Nanobody edits at the interface with a HicB antitoxin

The target is a type II toxin-antitoxin system HicB family antitoxin from a Poribacteria bacterium, possibly a single domain of it.

Target sequence: MVAMGYKDYIAHIFYSEEDGCFVGDLVGIRDIVCFHADSLEEIRTVFEETVNDYVLMCEELGRPAQKPVLENQAVAAG

Starting nanobody, numbered sequentially along the chain: DVQLQASGGGSVQAGGSLRLSCVASQNIFFFSSMGWYRQVPGSQRERVALIRIRTKRYAGSVEGRFTISRDNAKNSIYLQMNNLKPEDSAVYYCRALRRSFYWGQGTQVTVSS

Co-folded model of the target and the binder:
């Protein structure tokens, strides 16, 4: 599994042997946003396009794009 | 889980047109990987067209003749098939990715000379 970042979003990417392609999803948000690519060469472009399209779609729907919840923000409040 | 229902197949003479529809059981606003595949008996399924939120890609054999589109209000994608040829005859399947890939049932397209 590989992680990539773009415009505050993080994707986790893995190779699916069953489907013969790379599959990624945006992590840390409630919306389910997934993408695939046939090669590692292509995957960053698809990831960046997916993030841009997600933000645009949220704008078109009239709601704010969700921002990811980072792991280090899970520290208990004192 | 996503359920996909494909329809619009049928028989047509070469040069004719058909429009396939695929309806998803949930909204597709954030689906970044939907597409159409086809299979001739004895062969593997081949990708015909892929649609992300904004971009489209086609197999070389159908480029210029087929158009994939989406209508998010109807939770649907479509495949407009023009100038059909006998070699386009196949069972057509729609597919979507939502953490896993989901397939619709096939719809038969038969193009006669």
């Amino acid at each position: 599994m590989v992680a990539m970042g773009y415009k505050d979003y993080i994707a986790h990417i893995f190779y699916s042997e069953e489907d013969g392609c790379f599959v990624g999803d945006l992590v840390g948000i409630r919306d389910i946003v997934c993408f695939h690519a046939d090669s590692l060469e292509e995957i960053r472009t698809v990831f960046e396009e997916t993030v841009n399209d997600y933000v645009l779609m949220c704008e078109e729907l009239g709601r704010p794009a969700q921002k990811p919840v980072l792991e280090n923000q899970a520290v208990a409040a004192g | 889980d996503v359920q996909l229902q494909a329809s619009g197949g049928g028989s047509v003479q070469a040069g004719g047109s058909l429009r396939l529809s695929c309806v998803a059981s949930q909204n597709i606003f954030f689906f970044s990987s939907m597409g159409w595949y086809r299979q001739v008996p004895g062969s593997q399924r081949e990708r015909v067209a892929l649609i992300r939120i904004r971009t489209k890609r086609y197999a070389g054999s159908v480029e210029g003749r087929f158009t994939i589109s989406r209508d998010n209000a109807k939770n649907s994608i479509y495949l407009q098939m023009n100038n059909l040829k006998p070699e386009d005859s196949a069972v057509y399947y729609c597919r979507a990715l939502r953490r896993s890939f989901y397939w619709g049932q096939g719809t038969q397209v038969t193009v006669s000379s």

All structures and binding effects described here are computed, and none has been measured.

The first variant, I53G/L97F, is predicted to weaken binding relative to the starting design. In the binder's CDR2, glycine gives up most of the packing that I53 makes against target D53. In CDR3, F97 meets the same target residues as leucine: V23, C34, F35 and H36. Binder R47 also loses its salt bridge to target D38. Either edit could be responsible, and the starting design remains the current lead.

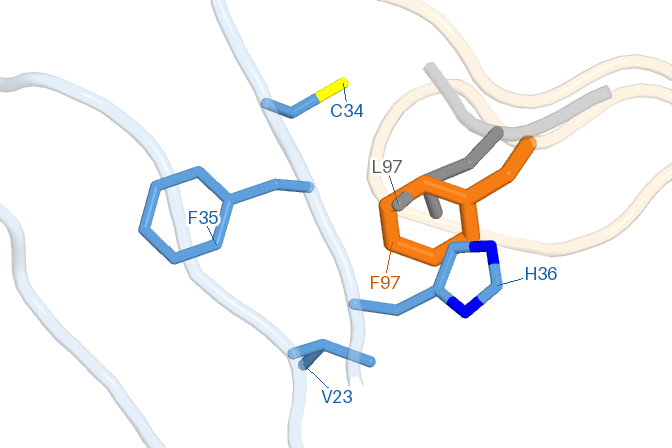
L97F beside target V23, C34, F35 and H36, with the old side chain gray, the new one orange and the target's residues blue. These views use one predicted model apiece and draw its polar contacts as dashes; the text follows the consensus of the predictions, so the two can differ.

F29V, in CDR1, is predicted to strengthen binding. Valine rests on the helical target residues M57 and L61, just as phenylalanine does. The contacts do not explain the gain, although a compact side chain may fit this nonpolar surface more easily. This variant becomes the current lead.

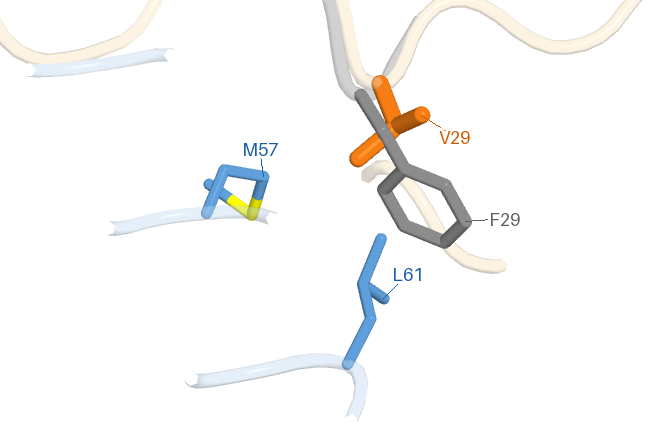
F29V beside target M57 and L61.

With R52S, predicted binding weakens. The long CDR2 arginine lies against target V46, whereas serine only grazes target V46, T50 and D53. CDR1 also rearranges: binder V29 leaves target M57 and L61, while binder F31 moves onto target D31, V33 and Y54. Lost packing at position 52 is a plausible cost, and the arginine stays.

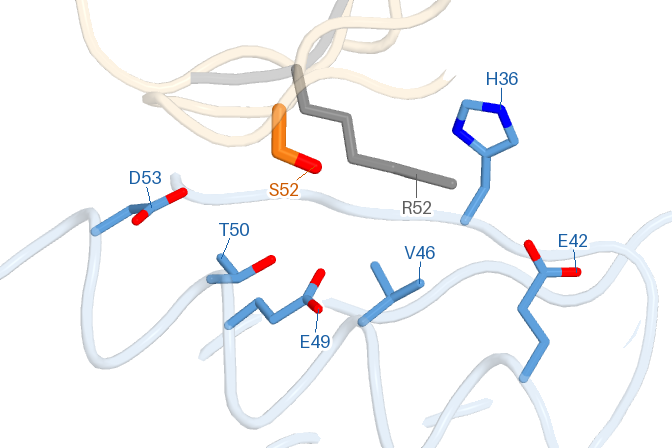
R52S with target V46, E49, T50 and D53 among the surrounding residues.

R52Y/I53L is predicted to weaken binding greatly. Tyrosine keeps the contact with target V46, and leucine adds target T50 and Y54 to the D53 and M57 that isoleucine touches. New polar contacts form elsewhere, but binder V29 loses its packing and binder F30 leaves target D31. The local gains may come at the expense of CDR1's fit, and both edits are dropped.

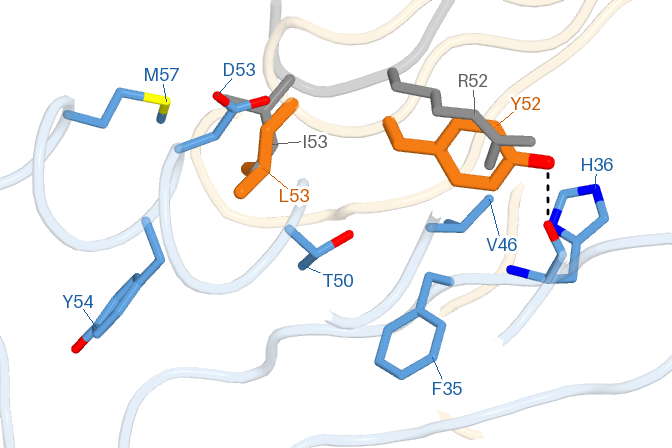
R52Y/I53L beside target V46, T50, D53, Y54 and M57.

Weaker binding is predicted for V29I/S32T, a pair of CDR1 edits. Isoleucine preserves the contacts with target M57 and L61. Threonine trades the serine's packing on target F35 and hydrogen bond to target T50 for a hydrogen bond to the backbone of target C34, and binder F30 loses target V33. The exchange may be unfavorable, though neither edit is isolated.

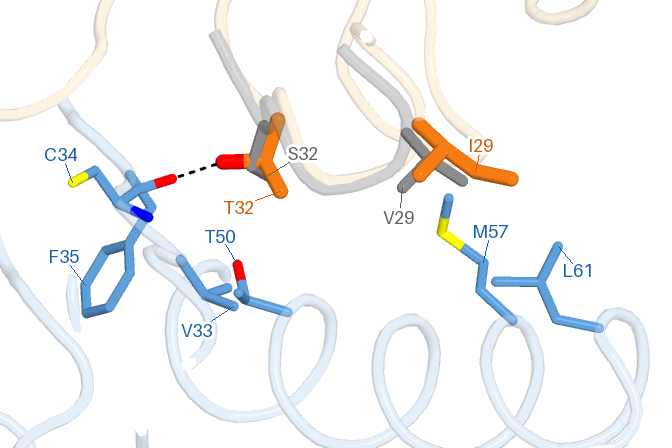
V29I/S32T beside target C34, F35, T50, M57 and L61.

For L50T/R54P/R95K, the prediction is a large weakening of binding. In CDR2, threonine retains little of the leucine's contact with target H36. Proline gives up the arginine's salt bridge to target E60 and its packing on target L56, and scarcely reaches target D53. Position 95 in CDR3 is peripheral with either side chain. The CDR2 losses seem the likelier cause, and proline may also constrain the loop.

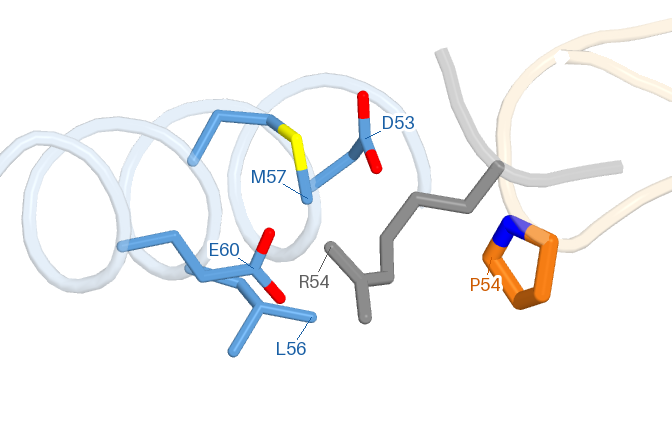
R54P beside target D53, L56, M57 and E60.

R52G is predicted to weaken binding. Glycine makes no lasting contact with the target, so the packing on target V46 disappears, and CDR1 rearranges as it does with serine. Together, these two single edits suggest that position 52 needs a side chain long enough to lie against the target helix.

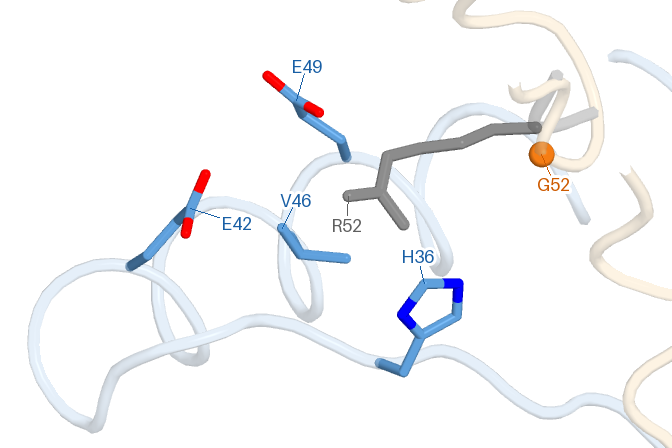
R52G with target H36, E42, V46 and E49.

The variant I53Y/R98D/R99M is predicted to weaken binding sharply. Tyrosine keeps the contacts with target D53 and M57, but both edited CDR3 positions leave target I32: aspartate now meets target C34, and methionine meets target F14. The whole binder shifts on the target. The arginines' aliphatic stems may help seat CDR3 on I32, although the three edits cannot be separated.

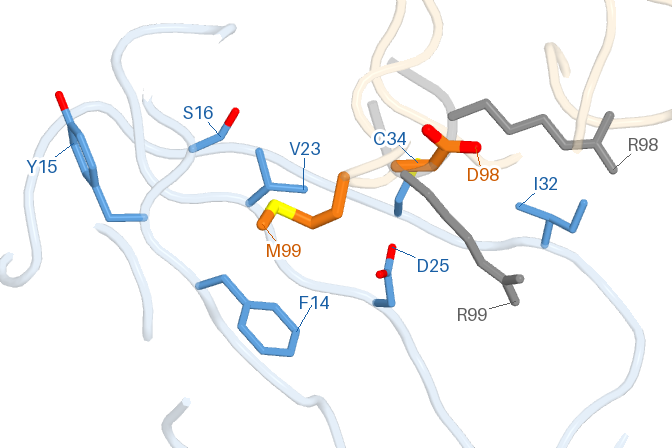
R98D/R99M with target F14, I32 and C34 among the nearby residues.

F30Y is predicted to weaken binding severely. In the current lead, this CDR1 phenylalanine sits among target D31, V33, Y54, M57, C58 and R63, in a largely nonpolar pocket between a loop and a helix. With tyrosine, no reliable binding arrangement emerges. One inference is that the pocket has neither room nor a hydrogen-bonding partner for the added hydroxyl.

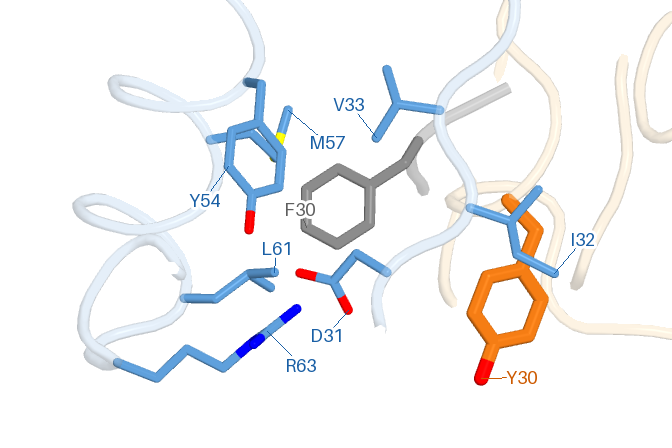
F30Y, overlaid on the earlier design's pose, among target D31, V33, Y54, M57 and R63.

On its own, L97F is predicted to weaken binding substantially. The ring keeps the leucine's contacts with target V23, C34 and F35 and adds H36. In CDR1, however, binder V29 loses target L61, and binder F30 loses target D31 and V33. Extra bulk against the target's strands may disturb the fit elsewhere, so touching more residues locally need not help. Leucine is retained.

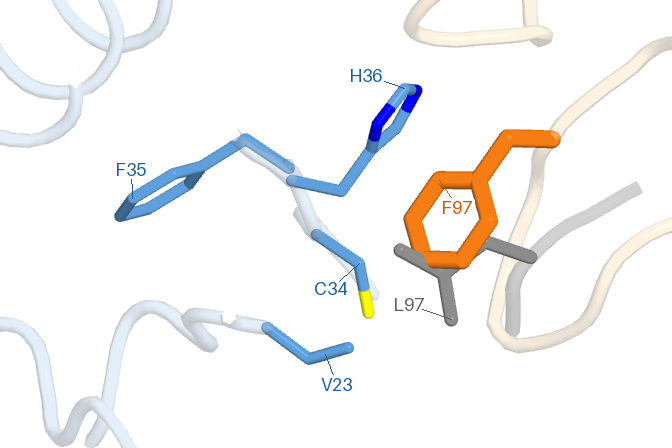
L97F against target V23, C34, F35 and H36.

Predicted binding also weakens when the edit is R54Q. Glutamine still lies against target D53 but loses both the packing on target L56 and the salt bridge to target E60. Binder F30 and S32 lose contacts too. The shorter, polar side chain appears to offer nothing in return for what arginine provides.

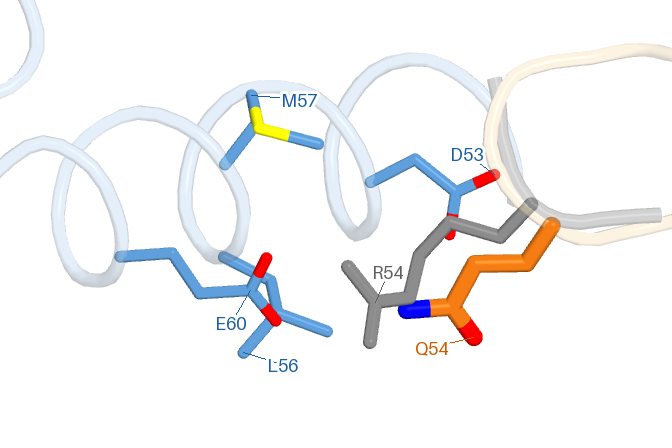
R54Q beside target D53, L56, M57 and E60.

F30W/R52F/L97Y brings a large predicted weakening of binding. Tryptophan lies outside the pocket and touches only target L61, while binder F31 moves in. F52 adds target F35 and H36 to the contact with V46, and Y97 loses target F35 but hydrogen-bonds to target D25. The binder shifts as a whole, perhaps because it cannot accommodate three new rings in its former position.

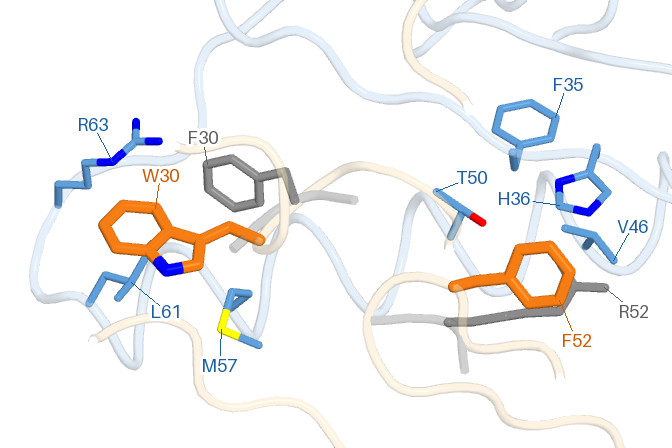
F30W/R52F with target F35, H36, V46, M57 and L61.

R54I/R98Y is predicted to strengthen binding. Isoleucine forfeits the salt bridge to target E60, but it packs along target D53, L56 and M57, and its backbone hydrogen-bonds to D53. Tyrosine keeps the CDR3 contact with target I32. In CDR1, binder V29 leaves target M57 and L61, and F31 takes over the pocket from F30, a rearrangement also seen in weaker variants. Nonpolar packing may suit position 54 better than charge does, but the credit belongs to the pair. Both edits are carried forward in the current lead.

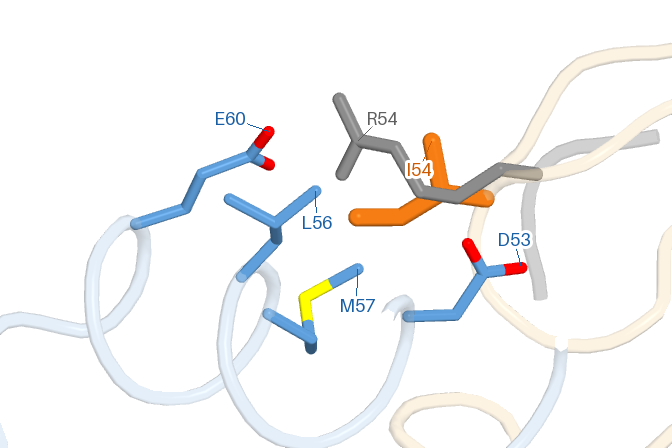
R54I beside target D53, L56, M57 and E60.

F30M/R57H/F101Q is predicted to weaken binding markedly. Methionine keeps target L61 and adds target M57, while histidine in CDR2 replaces a salt bridge to target E49 with a hydrogen bond. In CDR3, glutamine retains only target D19, giving up the phenylalanine's contacts with target C21, V23 and H36. Binder F31 also loses target L61 and R63. Removing the ring at 101 is a plausible, though unisolated, cause.

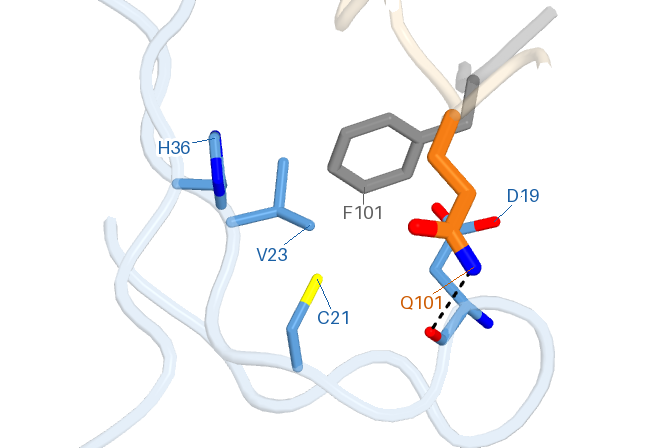
F101Q beside target D19, C21, V23 and H36.

Stronger binding is predicted for R52E/R57H/Y98F. Phenylalanine stays on target I32, and H57 again hydrogen-bonds to target E49. Glutamate packs against E49 but gives up the arginine's salt bridge to it and the contact with target V46. It also places a negative charge near target E49 and D53, which would ordinarily be unfavorable. The contacts therefore do not explain the gain, and no single edit can claim it. All three pass into the current lead.

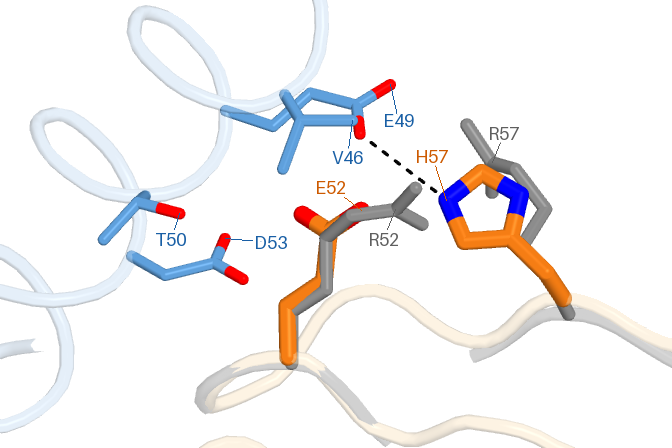
R52E/R57H with target V46, E49, T50 and D53.

With F31A/I54N/L97Q, binding is predicted to weaken drastically, and no dependable arrangement of the complex is found. Alanine removes the ring that now fills the pocket around target V33, Y54 and M57. Asparagine and glutamine put polar groups where isoleucine meets the target helix and leucine meets the target strands. The result is consistent with a need for nonpolar packing but does not rank the three sites.

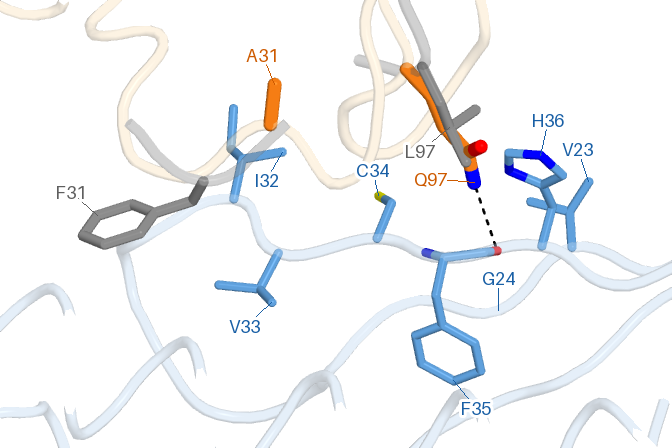
F31A/L97Q with target V23, V33, C34, F35 and H36.

L50F/I54V is predicted to weaken binding considerably. Despite its size, phenylalanine fails to hold the leucine's contact with target H36. Valine keeps its packing and backbone hydrogen bond at target D53 but no longer reaches target L56 or M57. Both edits remove nonpolar contact, which probably accounts for the result, and neither is kept.

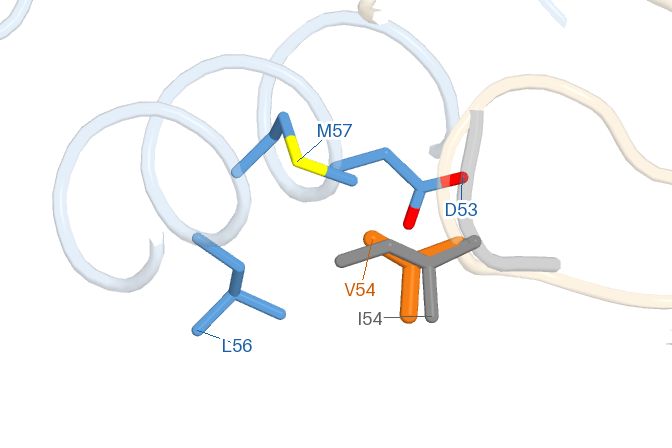
I54V beside target D53, L56 and M57.

The best design overall carries F29V/R52E/R54I/R57H/R98F. Its modelled interface is confident, and it is predicted to bind much more strongly than the starting design.

Final sequence: DVQLQASGGGSVQAGGSLRLSCVASQNIVFFSSMGWYRQVPGSQRERVALIEIITKHYAGSVEGRFTISRDNAKNSIYLQMNNLKPEDSAVYYCRALFRSFYWGQGTQVTVSS

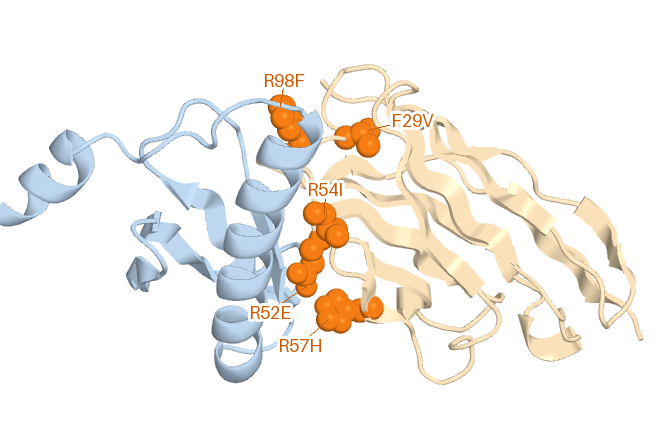
The final complex, with the target pale blue, the binder pale orange and the side chains that differ from the start shown as orange spheres.

For this target, the predictions favor nonpolar packing at three sites. The pocket around target V33, Y54, M57 and C58 takes a CDR1 phenylalanine, binder F30 at first and F31 in the final design. The target strands bearing C21, V23, C34, F35 and H36 suit binder L97 and F101, with L50 on H36 and F98 and R99 on the adjoining target I32. The helix face at target D53, L56 and M57 suits isoleucine at binder positions 53 and 54. Hydrogen bonds from binder S33 to target H36, from I54 and T55 to target D53, and from H57 to target E49 complete the interface. Valine is preferred to phenylalanine at binder position 29, although it ends without a direct contact.

The predictions argue against tyrosine in place of the pocket phenylalanine, phenylalanine at 97, serine or glycine at 52, and glutamine at 54, each tested alone. Combined edits also caution against rings at 50 or 52 and against removing the ring at 31 or 101. Salt bridges to the acidic helix appear dispensable, provided that the packing around them is preserved.